# Substitutions in a nanobody against an Hsp90 activator homologue

The target is the Activator of Hsp90 ATPase homologue 1/2-like C-terminal domain-containing protein from Bacteroidota.

Target sequence: MMKRETVFSKDLPNKRLTVVREFDAPLELVWKAWTRSDMLDQWWAPKPWRAETKTMDFREGGFWLYCMKGPNGDHAWCRVDFKTIAPYQRITTGVSFCDEEGNKNPDMPTMDWRKEFSQSGDVTTVRVEISFPREADMETIIQMGFQEGFTAGLGNLDEYLQQYDQAGAVRAK

Starting nanobody, numbered sequentially along the chain: QLQLVESGGGLVQAGGSMRLSCAASRNVKYYTMGWHRQAPGKQRELVAKIQGDETDYADSVKGRFTISRDNTKNTVYLQMNSLKVEDTAVYYCAAETPLNPGAYWGQGTQVTVSS

Co-folded model of the target and the binder:
């Protein structure tokens, strides 16, 4: 009965939001869950919404275009532009709300995400640092319920990872 | 934590009008706000929703009900005109965004339309 807590830190003067969460899973599996669209589609959206990827071009200069879909026909399109990728260590991205074609919505905030992955023993830590162009943009994202929604998504990831069997013990034989 | 409190319900005769209010505990400018209703023994149904300036209505209330919002008061309204006995229900205010699509719900306010 191990319960991992999501830690949010808000720094309005520096326009930065930091999220830290531990997972009882190997670094390689956690990295895959954050970088493969078939896995992201299973955990990214807070229930009862779901994520559905349209395009995943996972490379520096590529992008992830996906739709969050709700039960009443509501939806929201999002675009994640990959800036730097250090495998199993770090990803930096630009994140925007957009239309179905990936055209960014200029009336909505943008975000710069820095995701850092590390492992100590059997625990993988993901640290997400989000920077905003303006303090008002950060306030808007917070007012939209980001802390509650992202915490719910990270809980989905915890459940998703628990479905994976641990790597088998070395078999005597 | 976002809290929603409905008010304005009560007893009204058929053909009458009533306005419901939903007060939010914080700014809901970027939320999709909605009114739902549940009559005894029936499923909860969407009545009206508003996001920004965009509104949408259930067919059963089009032309009779109007949803609106006042962001300076963190309040959403449902103006109900030409009320029918079939509009009798508990009316719930709801809020969500794409970043937190789990809906927040008020406790509800009873609307009873008598013939």
């Amino acid at each position: 009965m191990m319960k991992r807590e999501t830690v949010f830190s808000k720094d309005l003067p520096n326009k930065r939001l930091t999220v830290v969460r531990e997972f009882d899973a190997p670094l390689e599996l956690v990295w895959k869950a954050w970088t493969r669209s078939d896995m992201l589609d299973q955990w990214w959206a807070p229930k009862p919404w779901r994520a559905e990827t349209k395009t995943m071009d996972f490379r520096e200069g590529g992008f992830w275009l996906y739709c969050m879909k709700g039960p009443n026909g509501d939806h929201a399109w999002c675009r994640v532009d990959f800036k730097t990728i250090a495998p199993y260590q770090r990803i930096t991205t630009g994140v925007s709300f957009c239309d179905e074609e990936g055209n960014k919505n200029p009336d909505m905030p943008t975000m710069d995400w820095r995701k850092e992955f590390s492992q100590s023993g059997d625990v993988t830590t993901v640290r997400v640092e989000i920077s905003f162009p303006r303090e008002a943009d950060m306030e808007t994202i917070i007012q939209m319920g980001f802390q509650e929604g992202f915490t719910a998504g990270l809980g989905n990831l915890d459940e998703y990872l628990q479905q994976y069997d641990q790597a088998g013990a070395v078999r005597a034989k | 934590q976002l809290q929603l409190v409905e008010s304005g319900g009560g007893l009204v005769q058929a053909g009458g009008s009533m306005r419901l209010s939903c007060a939010a505990s914080r700014n809901v400018k970027y939320y999709t706000m909605g009114w739902h209703r549940q009559a005894p023994g029936k499923q909860r149904e969407l009545v009206a929703k508003i996001q920004g300036d965009e509104t949408d209505y259930a067919d059963s209330v089009k032309g009779r009900f109007t949803i609106s919002r006042d962001n300076t008061k963190n309040t959403v309204y449902l103006q109900m005109n030409s009320l029918k006995v079939e509009d009798t229900a508990v009316y719930y205010c709801a809020a969500e965004t794409p970043l937190n699509p789990g809906a927040y719900w008020g406790q509800g306010t009873q609307v009873t339309v008598s013939s």

Every structure and every effect on binding described here is a computational prediction, not a measurement.

## Step 1: Q51K

Under Q51K, in CDR2, predicted affinity for the target holds about steady. The glutamine has no lasting contact, while the lysine forms a salt bridge with D74, on a target strand. Binder T32 also gains a hydrogen bond to D74, but binder K49 gives up its own bridge to that aspartate and bonds to the backbone of target N72. One lysine seems simply to replace another, and the starting design remains the baseline.

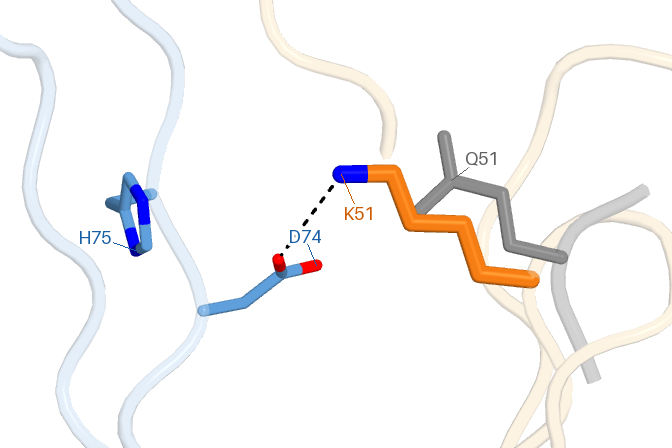
Q51K beside target D74 and H75, with the old side chain in gray, the new one in orange and target residues in blue. The close-ups each come from a single predicted structure, whose polar contacts are dashed; the text follows the consensus of the predictions, so the two can differ.

## Step 2: K29R and E96W

With K29R in CDR1 and E96W in CDR3, the complex is predicted to form more readily. Neither side chain at position 29 keeps hold of the target. At 96, the glutamate rests against target W49 but puts its negative charge near target D74. Tryptophan instead packs against D74 and hydrogen-bonds to it, while binder P98 picks up W49 and binder K49 bonds to the backbone of target N72. Relief of charge repulsion is a plausible cause, though this step cannot separate the substitutions. Both enter the baseline.

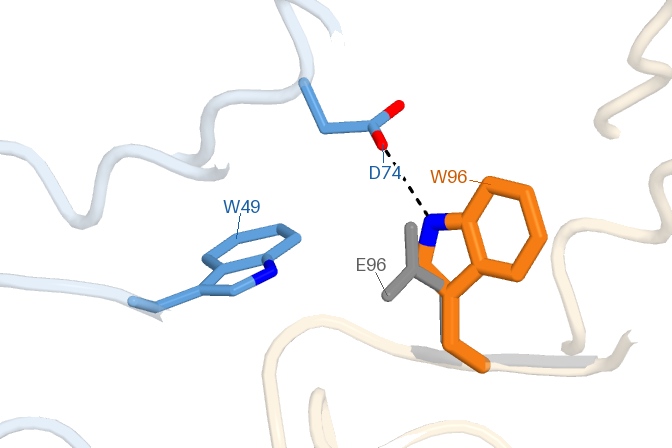
E96W with target W49 and D74.

## Step 3: P101V and G102S

In silico, the CDR3 pair P101V and G102S should sharply lower affinity. In the baseline, P101 lies against target P46 and W49, and G102 has no stable contact. The variant cannot be placed reliably, so its contacts are unknown. Proline restricts a backbone and glycine permits unusual turns, so replacing both may disturb the loop's shape. Neither substitution is kept.

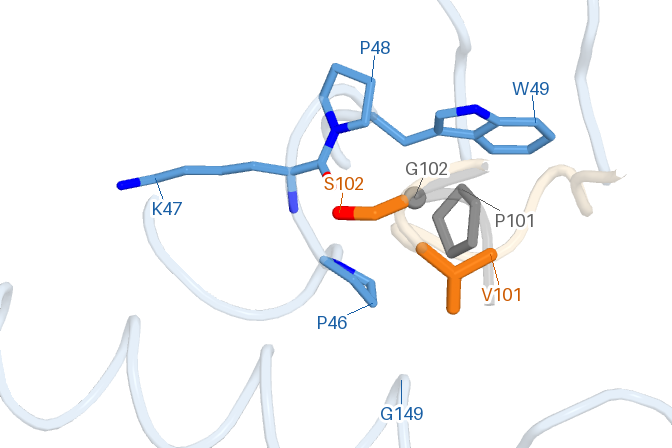
P101V and G102S laid onto the earlier design's pose, near target P46, K47, P48, W49 and G149.

## Step 4: N100L

The predicted binding outlook for N100L, in CDR3, is positive. Asparagine and leucine both sit against G145 in a target loop, where the lack of a side chain may leave a surface better suited to a nonpolar partner. The surroundings adjust too: the backbone of binder T97 bonds to target W49, binder P98 reaches target M68, and binder R26 settles against target Q143, although binder P101 leaves W49. The benefit may come partly from these shifts. N100L joins the baseline.

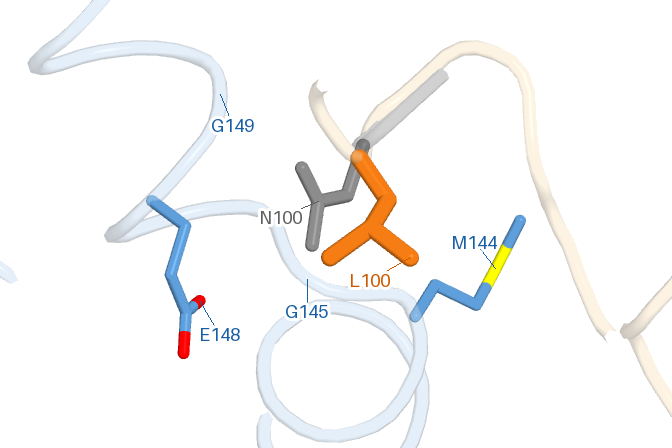
N100L with target M144, G145, E148 and G149.

## Step 5: P98L

In the modelled complex, the P98L variant binds about as favorably as the baseline. Leucine keeps this CDR3 position's contacts with target W49, M68 and A76 and adds target F97. However, binder R26 and P101 lose their packing against target Q143 and P46, respectively. The gain and losses appear to cancel, and proline stays.

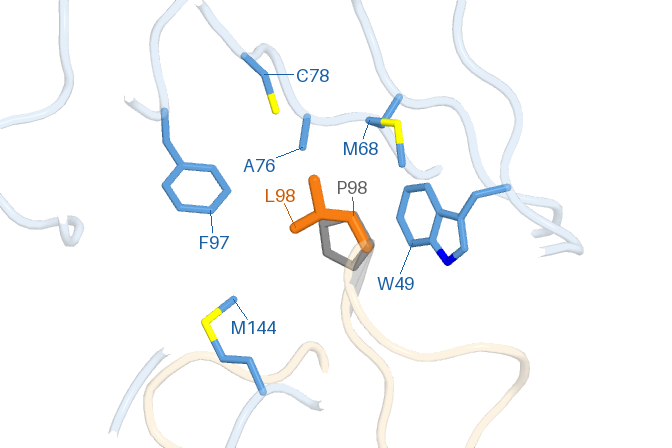
P98L among target W49, M68, A76, C78, F97 and M144.

## Step 6: W96R and T97W

With W96R and T97W in CDR3, computed affinity falls steeply. Baseline W96 engages target D74, while T97 lies against target M144, bonds to its backbone and also bonds to target W49. No dependable pose emerges for the variant. Arginine might seem a natural partner for aspartate, but its effect cannot be separated from that of a bulky tryptophan in a small threonine's place. The baseline is unchanged.

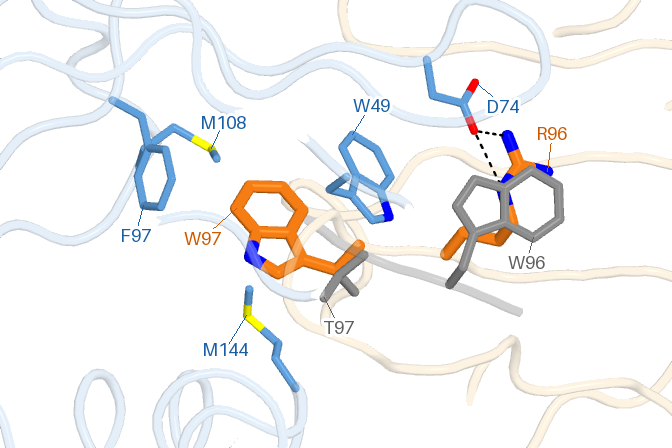
W96R and T97W with target W49, D74, F97, M108 and M144.

## Step 7: R26H and Y104N

Under R26H in CDR1 and Y104N in CDR3, predicted affinity goes down a long way. R26 lies along target helix residue Q143 and bonds to its backbone, whereas the shorter histidine holds no contact. Y104 only grazes target E148, and asparagine loses even that. Binder L100 gains packing with E148, but binder T97 and L99 lose backbone hydrogen bonds to target W49 and G149. Either substitution could be responsible, and both are dropped.

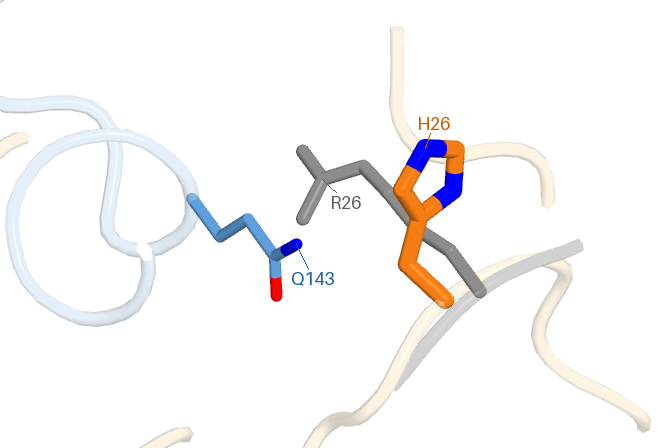
R26H beside target Q143.

## Step 8: L99F

With L99F in CDR3, the complex is expected to form far less readily. Leucine sits in a hydrophobic cluster of target F97, I141, M144 and F146, its backbone bonded to that of target G149. Phenylalanine keeps all these partners. Elsewhere, despite some new packing, binder R26 loses its bond to target Q143, binder Y31 stops resting on Q143, and framework L46 leaves target N72. The larger ring may prop the binder away from the edges of the site. Leucine is retained.

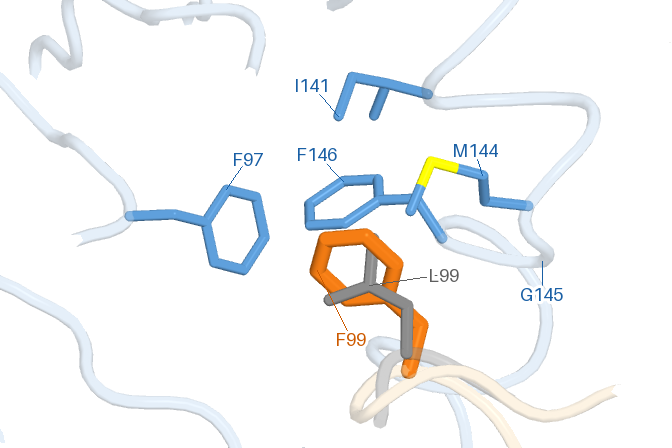
L99F among target F97, I141, M144, G145 and F146.

## Step 9: N27L and W96N

In silico, N27L in CDR1 together with W96N in CDR3 should lower affinity. Position 27 only brushes target Q143 with either side chain. Asparagine at 96 preserves the hydrogen bond to target D74 but lacks tryptophan's packing, and binder Q51 gains a bond to the backbone of target H75. This suggests that the broad ring contributes beyond its hydrogen bond, although N27L may share the cost. Neither is carried forward.

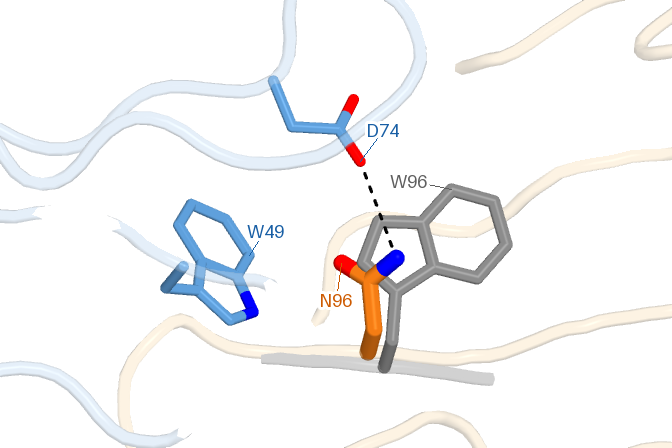
W96N with target W49 and D74.

## Step 10: P101G

For P101G, the computed binding outlook is roughly neutral. Proline now lies against target P46 and the helix residues E148, G149 and A152. Glycine gives up that packing and makes a backbone hydrogen bond to target W49, as binder T97 loses its own. The proline ring therefore seems dispensable, perhaps because a flexible backbone can settle into the space. The baseline keeps P101.

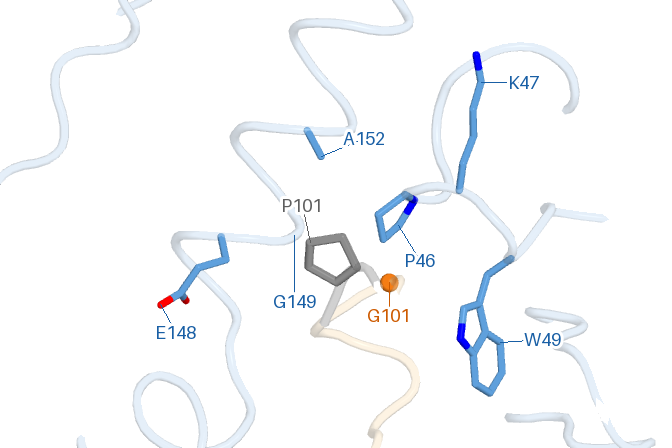
P101G with target P46, K47, W49, E148, G149 and A152.

## Step 11: P101L

In the modelled complex, the P101L variant binds much less favorably than the baseline. Of proline's partners, leucine retains only target A152. The binder shifts, and its R26 and T97 lose their hydrogen bonds to target Q143 and W49. Since glycine is tolerated, the likely problem is lack of room for a projecting, branched side chain, which would also fit the valine in step 3. The substitution is set aside.

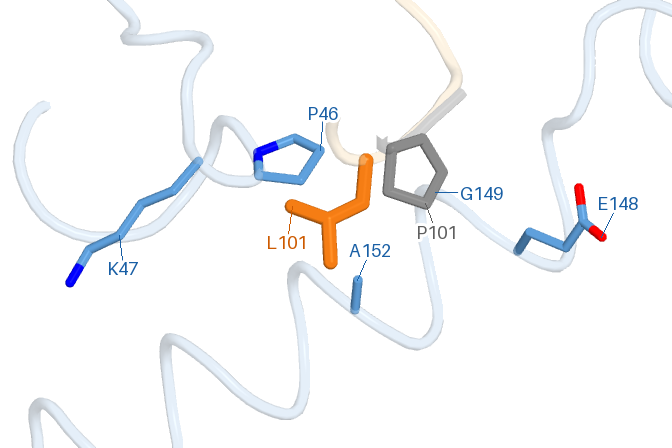
P101L with target P46, K47, E148, G149 and A152.

## Step 12: W96E

With W96E, predicted affinity falls greatly. Restoring the original glutamate removes the packing and hydrogen bond with target D74 and again brings like charges together. Binder R26, Y31 and L46 also lose contacts with target Q143 and N72. Because R29 is still present, this reversal isolates position 96 and supports tryptophan as the source of the gain in step 2. W96 stays.

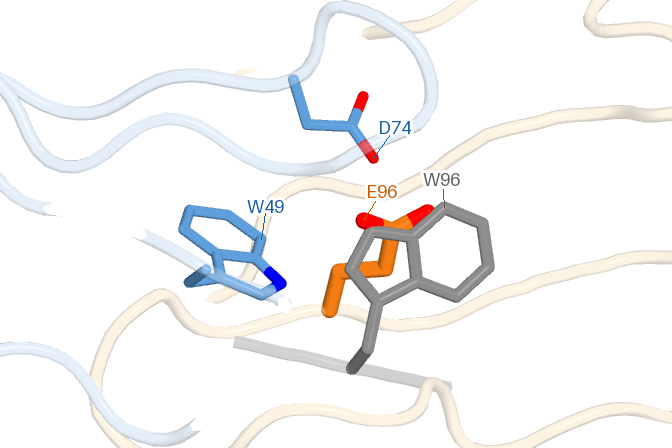
W96E with target W49 and D74.

## Step 13: Y30H

Under Y30H, in CDR1, predicted affinity goes up. Both rings rest against target M108, in a loop, and T140 and M144, in a helix. The contacts are unchanged and do not explain the gain, though a smaller ring may fit more comfortably. Y30H becomes part of the baseline.

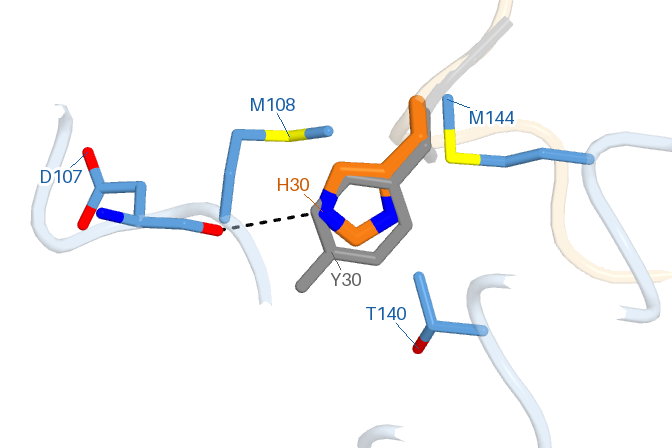
Y30H with target D107, M108, T140 and M144.

## Step 14: W96Y and P98K

With W96Y and P98K in CDR3, the complex is predicted to form much less readily. Baseline W96 contacts target W49 and D74, and P98 nestles among target W49, M68 and A76. The variant's placement is too uncertain to read contacts from. Burying a charged lysine among nonpolar groups could be costly, but the tyrosine may also contribute. Both are discarded.

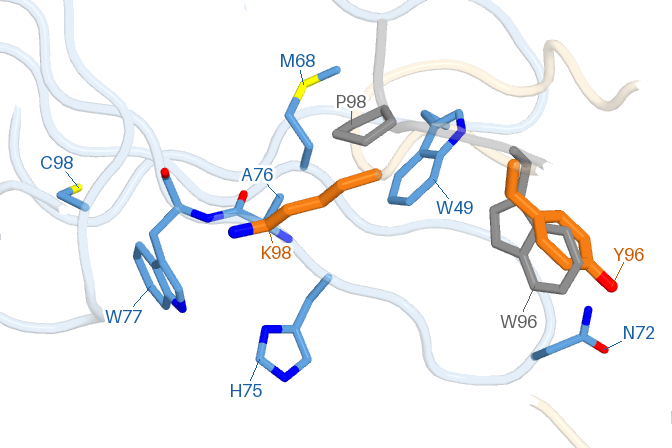
W96Y and P98K laid onto the earlier design's pose, near target residues including W49, M68, N72 and A76.

## Step 15: L99W

In silico, L99W should lower affinity substantially. Tryptophan touches the same hydrophobic cluster as leucine and keeps the backbone bond to target G149. Its neighbors suffer, however: binder T97 loses its bond to target W49, and binder P101 comes away from target P46 and G149. As with phenylalanine, extra bulk seems to displace other parts of the interface. L99 remains.

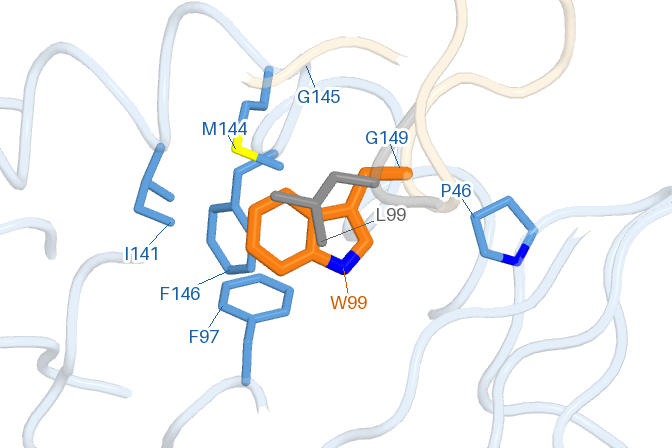
L99W among target P46, F97, I141, M144, G145, F146 and G149.

## Step 16: H30G

The predicted binding outlook for H30G is negative. Histidine packs against target M108, T140 and M144, whereas glycine merely skims the methionines. Binder R29 finds hydrogen bonds to target T140 and the D107 backbone, but also approaches the like-charged target R134, and CDR3 loses contacts with target F97, A152 and K47. The new polar bonds apparently cannot make up for the missing ring. Histidine is kept.

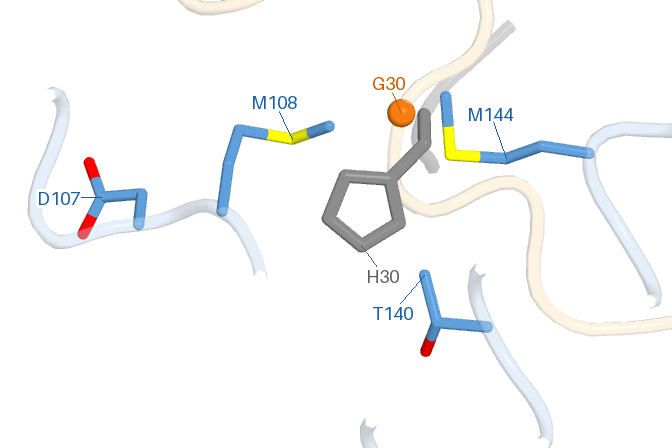
H30G with target D107, M108, T140 and M144.

## The resulting design

The best design is the baseline set in step 13. It carries K29R, Y30H, E96W and N100L, has a confidently modelled interface, and is predicted to bind far more favorably than the starting nanobody.

Final sequence: QLQLVESGGGLVQAGGSMRLSCAASRNVRHYTMGWHRQAPGKQRELVAKIQGDETDYADSVKGRFTISRDNTKNTVYLQMNSLKVEDTAVYYCAAWTPLLPGAYWGQGTQVTVSS

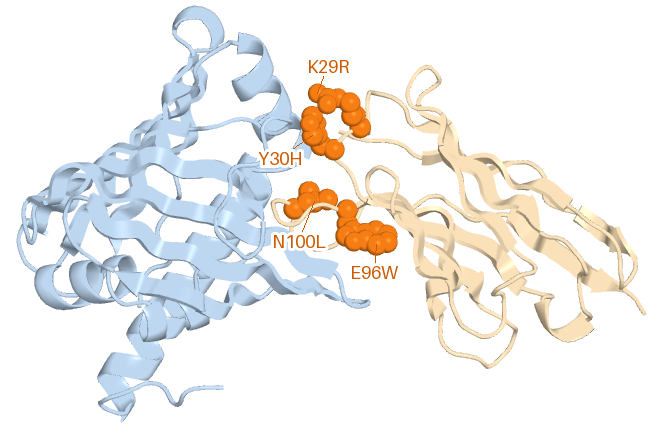
The whole final complex, with the target in pale blue, the binder in pale orange and side chains that differ from the start as orange spheres.

## What this target wants from a binder

The predictions favor an interface carried by binder positions 96 to 101 in CDR3. At 96, they favor tryptophan, which both packs against target D74 and hydrogen-bonds to it. T97 links target W49 and M144, though it is never varied alone, and position 98 accepts nonpolar proline or leucine. Leucine is preferred at 99, in the hydrophobic cluster, and at 100, over target G145. Position 101 does best with compact proline or glycine.

Around this core, the predictions favor a ring at binder position 30, with histidine ahead of tyrosine. The best model also keeps binder R26 and Y31 on target Q143, and binder K49 paired with target D74.

They disfavor a negative charge at 96, aromatic bulk at 99, leucine at 101 and glycine at 30. An added contact is not enough by itself: here, a new salt bridge or extra packing brings no predicted gain when contacts elsewhere give way.